Engineer: The target is adenosylcobinamide kinase.

Target sequence: MKKELILILGGAGSGKSTFAQQLAQQKAERVLFVATAEAKDSEMAMRVRRHRRRRPGQWRTVEEPLELARAIGEAASHQVVIVDCLTLWVSNLLQASEAHKPAEQEAAVLDAVRGLADAYEKGEATLIMVSNEVGMGLVPPYPLGRIYRDILGRVNQLLAAKASRVYLMVAGLAIELRSLGAKSVLDRA

Starting binder: MGFEEQPAAYQAWLERVLILADEEGDPEEARRQLEDYLESLEEEMAEVEDPGIYELILAKMAYSKMALVAVSKLVREQRRRRGRQ

The predicted pose of the binder on its target:
């Protein structure tokens, strides 16, 4: 089967994570779920969270807050990789580089996005990425929060331009934007 | 039908924490509140079954982490300028 790069966007509570999991389940039995939330708990606690979120028990779950390209590169035996979510991943990257100036932090985030795209290109797996649409999110009352929102928006644009499918989630409904003729602003003649 | 926690309530709380850090000059207490809040979100995430609430937790974690970065910079700057131990 032909691999795909798929981006799923929407506001918090829109059904992004549910749709990502349903889509992966339809495509493959062996799925790698990459959670970008940090786990301070044991592996037992992670298994309990997986059960409560009702993921298939045969899926492998990895918690990787920073090194997504590495995590994807290690997915050689999996047909589909889900990253849930880019929203938190970008904040993790900015937190990890907090000693730097905002422009340097942004450059590091964009380098990490390039690394993620490269890992997808080198691998065989379909990659499904969950991210917040910044226009549907919180309005941060502080400068760094606004910088984060701007950077996340740029990350979403970069990955949407590379994706073969981009879904917008509203109230649990998924609409695929490319099939409706959506074009990336990053596409130049 | 009801949500467990409304985004407006979170945003109001975050604004008060930032006022504490900057205008009231207590960034160390603000940092502690943000750290405690992030820990509570991790605990809530371990228990959550509703995907919609899960997505809200992830968003709150992302913005709370950025606020923690901002407040932590204020803590370091305050210590340097004022010579606090």
């Amino acid at each position: 089967m032909k691999k795909e790069l798929i981006l799923i966007l929407g506001g918090a509570g829109s059904g992004k994570s549910t749709f990502a999991q349903q889509l992966a389940q339809q495509k493959a039995e062996r799925v790698l779920f990459v959670a970008t939330a940090e786990a301070k708990d044991s592996e037992m606690a992670m298994r309990v969270r997986r059960h409560r979120r009702r993921r298939p028990g045969q899926w492998r779950t990895v918690e990787e807050p920073l090194e997504l390209a590495r995590a994807i590169g290690e997915a050689a035996s999996h047909q589909v990789v889900i990253v849930d979510c880019l929203t938190l991943w970008v904040s993790n990257l900015l937190q990890a580089s907090e000693a730097h100036k905002p422009a340097e932090q942004e450059a590091a985030v964009l380098d990490a996005v390039r690394g993620l795209a490269d890992a997808y290109e080198k691998g065989e797996a379909t990659l499904i990425m969950v991210s917040n649409e910044v226009g549907m999110g919180l309005v941060p009352p502080y400068p760094l929060g606004r910088i984060y929102r701007d950077i996340l928006g740029r990350v979403n644009q970069l990955l949407a331009a590379k994706a073969s499918r981009v879904y917008l989630m509203v109230a649990g409904l998924a609409i695929e934007l490319r099939s409706l003729g959506a074009k990336s602003v990053l596409d130049r003649a | 039908m009801g949500f467990e926690e409304q985004p407006a309530a979170y945003q109001a709380w975050l604004e008060r924490v930032l006022i504490l850090a900057d205008e009231e000059g207590d960034p160390e207490e603000a940092r502690r509140q943000l750290e405690d809040y992030l820990e509570s979100l991790e605990e809530e995430m371990a228990e959550v079954e509703d995907p919609g609430i899960y997505e809200l937790i992830l968003a709150k974690m992302a913005y709370s982490k950025m606020a923690l970065v901002a407040v932590s910079k204020l803590v370091r700057e305050q210590r340097r300028r004022r010579g606090r131990q």

Analyst: Every structure and binding effect here is computed, not measured.

Engineer: Say whether combining p.Gln11Tyr, p.Glu55Trp, p.Lys65Tyr and p.Val69Arg in the binder raises predicted binding.

Analyst: It doesn't; it lowers it sharply, leaving no reliable pose. In the start, which remains the parent, binder Glu55 hydrogen-bonds to the target backbone from Gly13 to Ser17 and pairs with target Lys16. Tryptophan cannot mimic that carboxylate, though any of the four replacements could contribute.

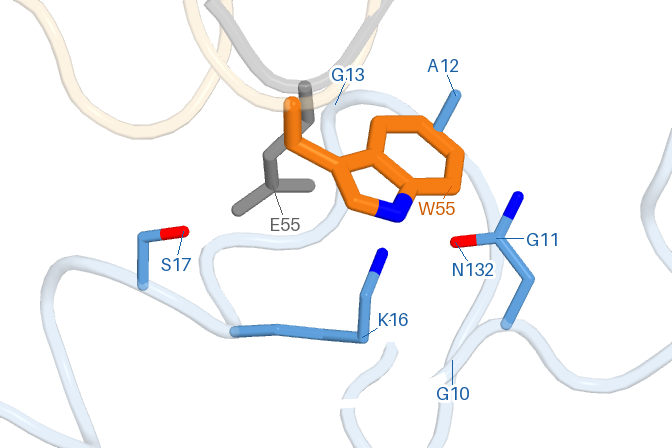
Replacement p.Glu55Trp overlaid on the earlier pose near target Gly13, Lys16 and Ser17, with the old side chain gray, the new orange and target residues blue. The close-ups each come from a single predicted structure, whose polar contacts are dashed; the text goes by what most predictions agree on, which may be fewer bonds.

Engineer: p.Met45Tyr: keep or toss, binding-wise?

Analyst: Keep; predicted binding improves. On helix 2, tyrosine retains methionine's contact with target Ala37 and adds target Val48, while its backbone hydrogen bond moves from target Arg53 to Arg52. The ring probably covers this nonpolar patch more fully.

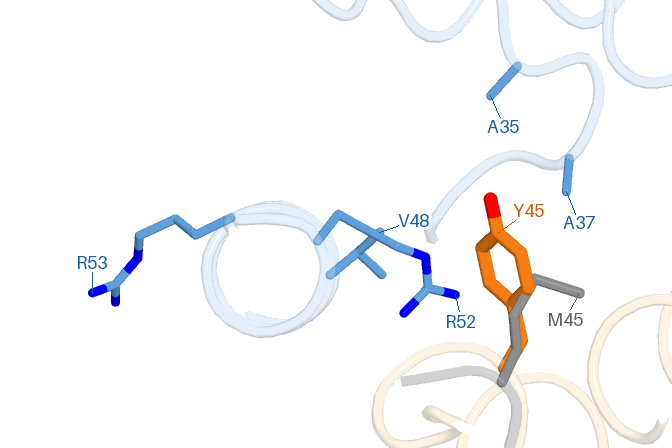
Replacement p.Met45Tyr beside target Ala37, Val48, Arg52 and Arg53.

Engineer: If p.Leu18Tyr were made, would you call the result a stronger or weaker binder?

Analyst: Stronger, by prediction, and it becomes the parent. Leucine on helix 1 rests against target Tyr142; tyrosine also reaches Pro143, plausibly offering both rings a broader surface.

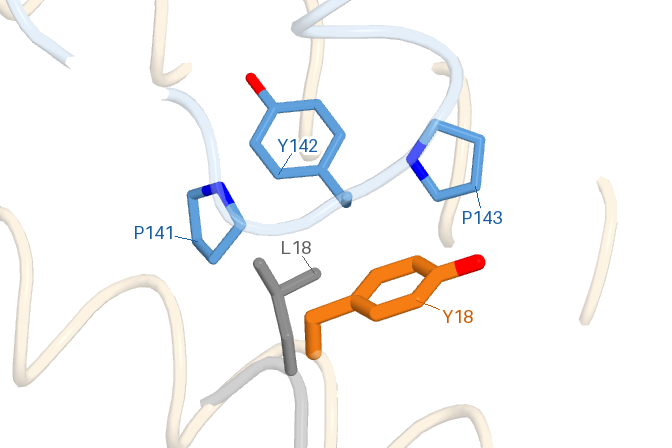
Replacement p.Leu18Tyr beside target Pro141, Tyr142 and Pro143.

Engineer: Can you tell me whether p.Lys73Arg improves or worsens binding to the target?

Analyst: Neither; it looks neutral in the model, so lysine stays. From helix 3, lysine only grazes target Glu98, His100 and Gln105. Arginine hydrogen-bonds to all three, but such bonds may merely replace bonds to water.

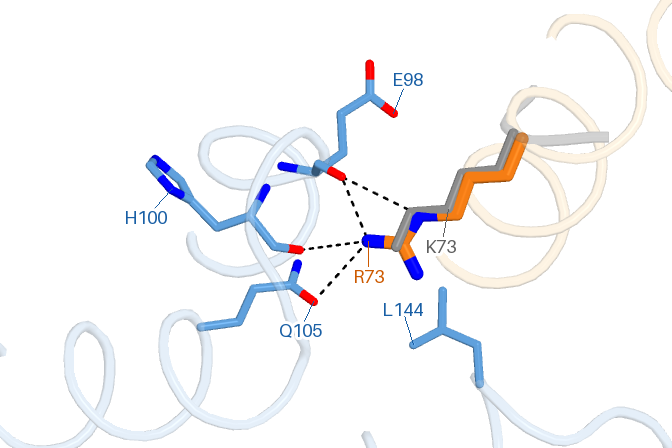
Replacement p.Lys73Arg beside target Glu98, His100 and Gln105.

Engineer: Would the binder bind better or worse after p.Ile19Leu, p.Tyr45Ile and p.Val48Tyr?

Analyst: Better, as modelled, and all three carry forward. Local contacts don't explain it: binder Ile45 only brushes target Ala37, binder positions 45 and 48 lose their backbone bonds to target Arg52, and position 19 still lacks a steady partner. Elsewhere, binder Pro51 gains target Ser17 and Thr18.

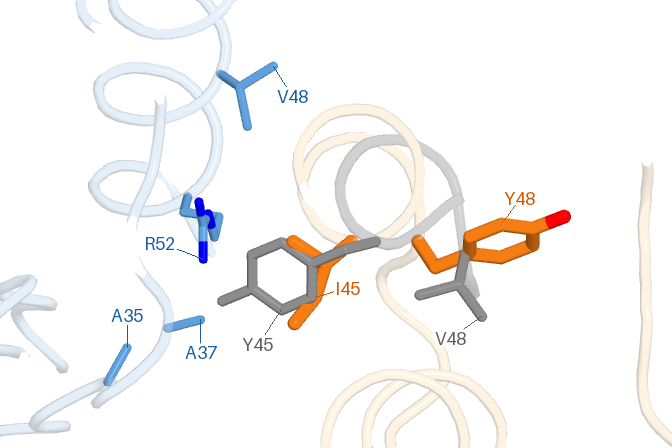
Replacements p.Tyr45Ile and p.Val48Tyr near target Ala37, Val48 and Arg52.

Engineer: Say whether p.Glu15Asp with p.Tyr63Phe and p.Lys73Glu raises binding.

Analyst: It doesn't; predicted binding falls, so the parent stands. The shorter binder Asp15 hardly reaches target Pro141. Binder Phe63 lacks the hydroxyl that bonds to target Leu138's backbone, and binder Glu73 loses lysine's bonds to target Glu98 and His100. This trial cannot separate those losses.

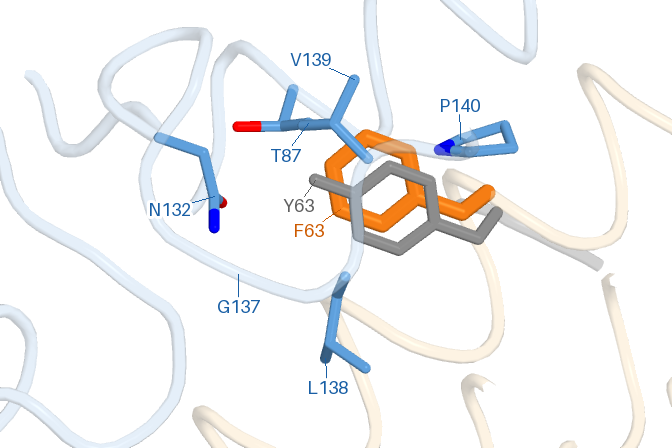
Replacement p.Tyr63Phe among target Thr87, Asn132, Leu138 and Val139.

Engineer: p.Tyr48Val: keep or toss?

Analyst: Toss; computed binding worsens. Neither residue at this binder loop position steadily touches the target, so tyrosine's advantage in this parent may be indirect, perhaps through loop shape.

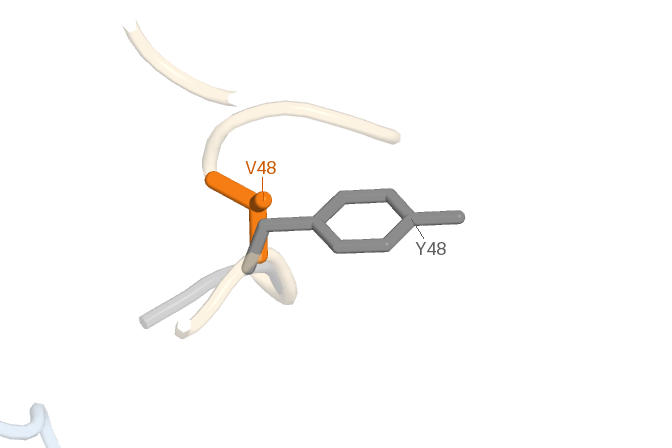
Replacement p.Tyr48Val, with no target residue close enough to draw.

Engineer: With p.Gln11Trp, p.Tyr18Ser and p.Leu58Lys, would you expect a stronger or weaker binder?

Analyst: Much weaker, by prediction, so none is kept. Binder Trp11 loses glutamine's bond to target Val139's backbone, and little Ser18 gives up most contact with target Tyr142. Binder Lys58 trades packing against target Asp84 and Cys85 for a salt bridge to Asp84 and contacts with Ser17 and Leu88. The new charge pair doesn't rescue the combination.

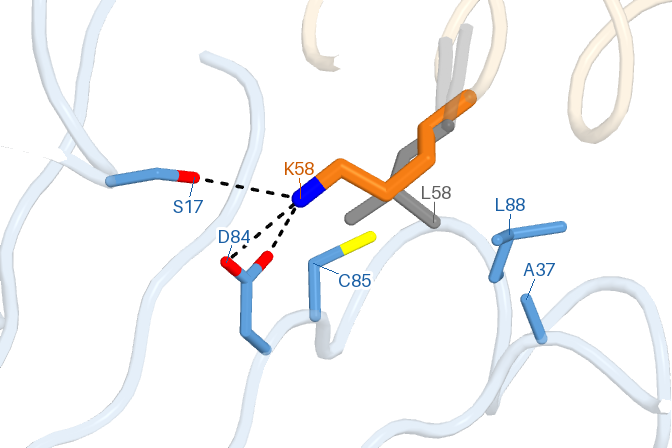
Replacement p.Leu58Lys among target Ser17, Asp84, Cys85 and Leu88.

Engineer: Can you tell me whether combining p.Glu15Leu, p.Tyr63Phe and p.Met66Phe improves or worsens binding?

Analyst: It worsens predicted binding, and the parent stays. Binder Leu15 shifts from target Pro141 to Pro140 and Tyr142, while binder Phe66 adds target Val90 and Leu152. However, hydrogen bonds to target Leu138, Tyr142 and Ser91 disappear, and extra nonpolar contact may not repay them.

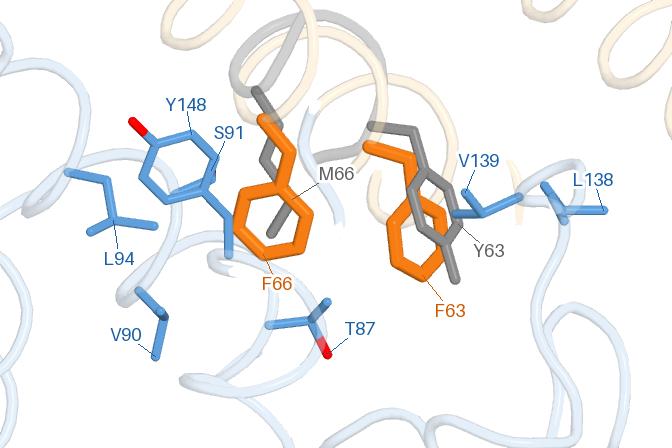
Replacements p.Met66Phe and p.Tyr63Phe near target Val90, Leu94, Leu138 and Tyr148.

Engineer: Would the binder bind better or worse after p.Gln11Arg?

Analyst: Worse, the prediction says, so it is set aside. Glutamine on helix 1 lies against target Leu138 and bonds to Val139's backbone. Arginine only skims Leu138 and the pose shifts, suggesting that glutamine helps seat this parent.

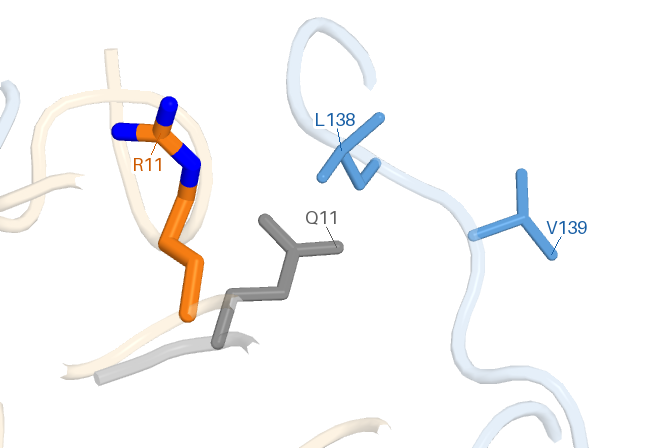
Replacement p.Gln11Arg beside target Leu138 and Val139.

Engineer: Say whether p.Leu19Ile raises binding.

Analyst: It doesn't; modelled binding is flat, and leucine stays. Isoleucine touches target Tyr142 where leucine has no steady contact, but these similar side chains seem interchangeable here.

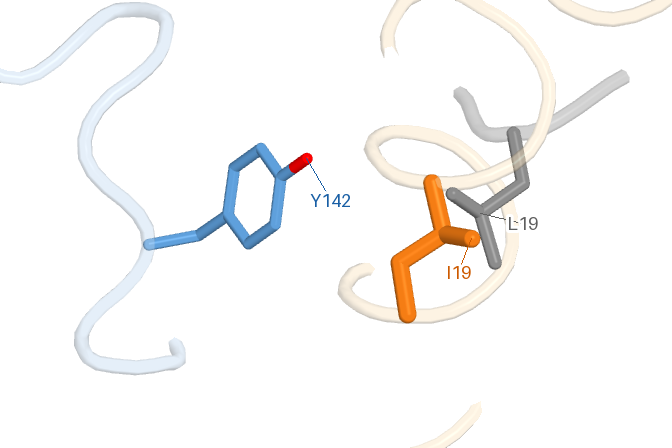
Replacement p.Leu19Ile beside target Tyr142.

Engineer: p.Val69Ile: keep or toss, binding-wise?

Analyst: Toss; predicted binding worsens greatly. This helix 3 residue still meets target Gln95 and Glu98 but exchanges Tyr148 for Leu144. Binder Ala62, Tyr63 and Met66 each lose a hydrogen bond, so one extra carbon may be enough to unseat the helix.

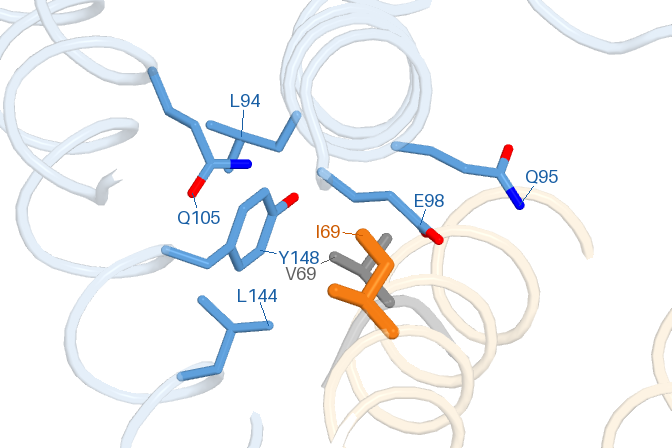
Replacement p.Val69Ile among target Gln95, Glu98, Leu144 and Tyr148.

Engineer: If p.Tyr54Lys, p.Met66Tyr and p.Val69Gln were made, would the binder be stronger or weaker?

Analyst: Far weaker in the prediction, with no dependable placement, so the parent holds. There, binder Tyr54 lies against target Phe33 and Asp84, while binder Met66 and Val69 both meet target Tyr148. More polar or bulkier groups could spoil that packing, though no single culprit is isolated.

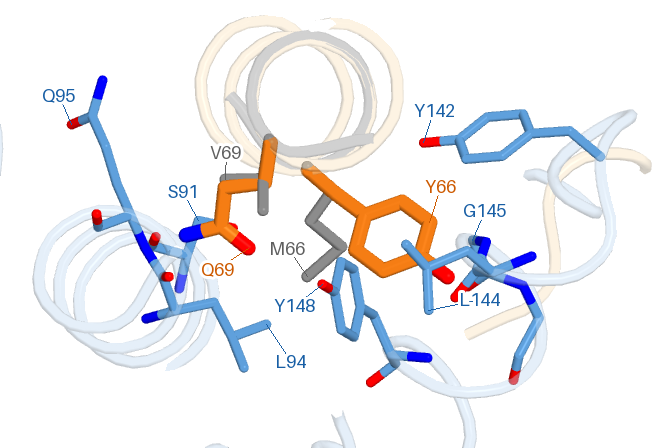
Replacements p.Met66Tyr and p.Val69Gln overlaid on the earlier pose near target Leu94, Gln95 and Tyr148.

Engineer: Do p.Gln33Glu, p.Glu42Lys, p.Ala46Glu and p.Ala70Phe together improve or worsen binding?

Analyst: They worsen computed binding severely and are dropped, even though binder Lys42 and Glu46 gain salt bridges to target Glu38 and Arg49, respectively. Binder position 33 has no steady contact either way, 46 loses target Val48, and 70 loses target Tyr142. Crowding where the alanines sit is one possible cause.

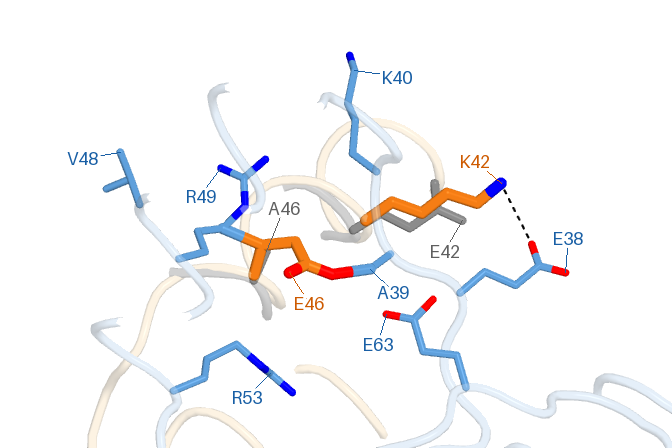
Replacements p.Ala46Glu and p.Glu42Lys near target Glu38, Ala39, Lys40 and Arg49.

Engineer: Would binding be better or worse after p.Pro7Ile, p.Gln11Arg, p.Ile45Tyr and p.Tyr48Val?

Analyst: Better, as predicted, making this the parent. Unlike proline, binder Ile7 settles against target Leu138, which binder Arg11 also touches without glutamine's hydrogen bond. Binder Tyr45 regains target Ala37 and Val48, and binder positions 45 and 48 again bond to target Arg52. Both p.Gln11Arg and p.Tyr48Val hurt alone, so their cost appears offset or altered by the accompanying replacements.

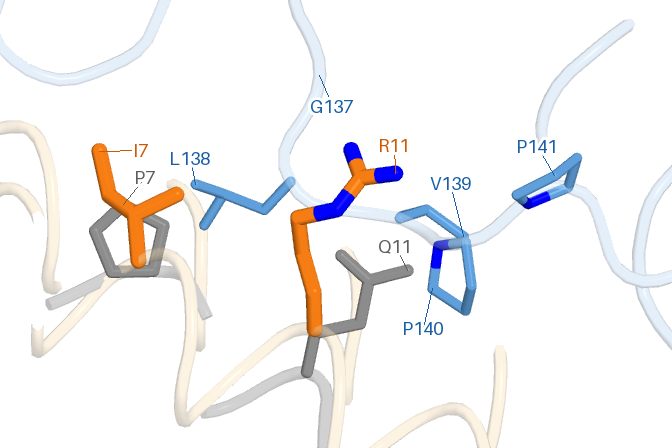
Replacements p.Gln11Arg and p.Pro7Ile near target Leu138, Val139 and Pro140.

Engineer: Say whether p.Lys73Gln raises binding.

Analyst: It doesn't; expected binding is level, so lysine remains. Glutamine keeps the bond to target His100 and swaps Glu98 for Gln105 and Tyr148, while binder Arg76 loses its salt bridge to target Glu98. The changes may cancel.

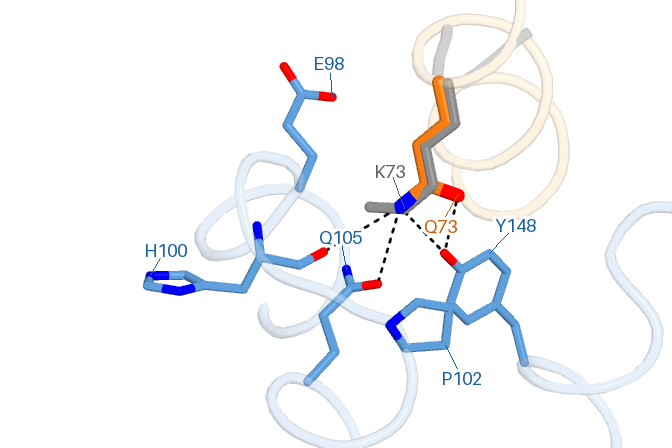
Replacement p.Lys73Gln near target Glu98, His100, Gln105 and Tyr148.

Engineer: p.Leu58Asp: keep or toss?

Analyst: Toss; predicted binding worsens. Leucine on helix 3 nestles against target Cys85. Aspartate pairs with target Arg52 but sits close to Asp84, so repulsion and lost nonpolar packing probably outweigh the gain.

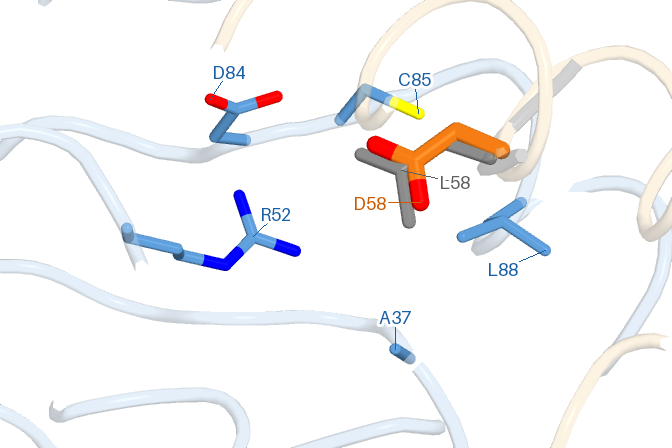
Replacement p.Leu58Asp among target Arg52, Asp84, Cys85 and Leu88.

Engineer: Which design ranks best overall?

Analyst: The current parent, predicted to bind far better than the start. It carries p.Pro7Ile, p.Gln11Arg, p.Leu18Tyr, p.Ile19Leu and p.Met45Tyr.

Its sequence: MGFEEQIAAYRAWLERVYLLADEEGDPEEARRQLEDYLESLEEEYAEVEDPGIYELILAKMAYSKMALVAVSKLVREQRRRRGRQ

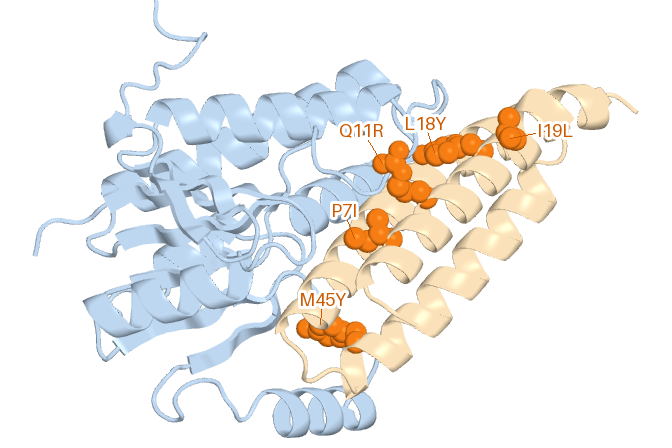
The whole final complex, with the target pale blue, the binder pale orange and side chains that differ from the start as orange spheres.

Engineer: What does this target want from a binder?

Analyst: The predictions favor a closely fitted helix 3. Binder Glu55 offers a carboxylate to the target's Gly13 to Ser17 backbone, Leu58 offers nonpolar surface to target Cys85, and Tyr63 brings a ring and hydroxyl near target Leu138. Binder Lys65 bonds to target Asn92, while flexible Met66 and compact Val69 fit against target Tyr148. Of these, only positions 58 and 69 are tested singly.

They also favor tyrosine at binder position 18, against target Tyr142, and tyrosine over methionine at 45, against target Ala37 and Val48. Nonpolar binder Ile7 has support only within a group, and positions 11 and 48 should be judged in context. Position 19 accepts leucine or isoleucine, and 73 accepts lysine, arginine or glutamine.

They disfavor extra bulk at binder position 69 and aspartate at 58. Grouped trials also caution against lysine at 58, rings at 55, 66 or 70, and removing Tyr63's hydroxyl. An added salt bridge or hydrogen bond does not by itself ensure better predicted binding.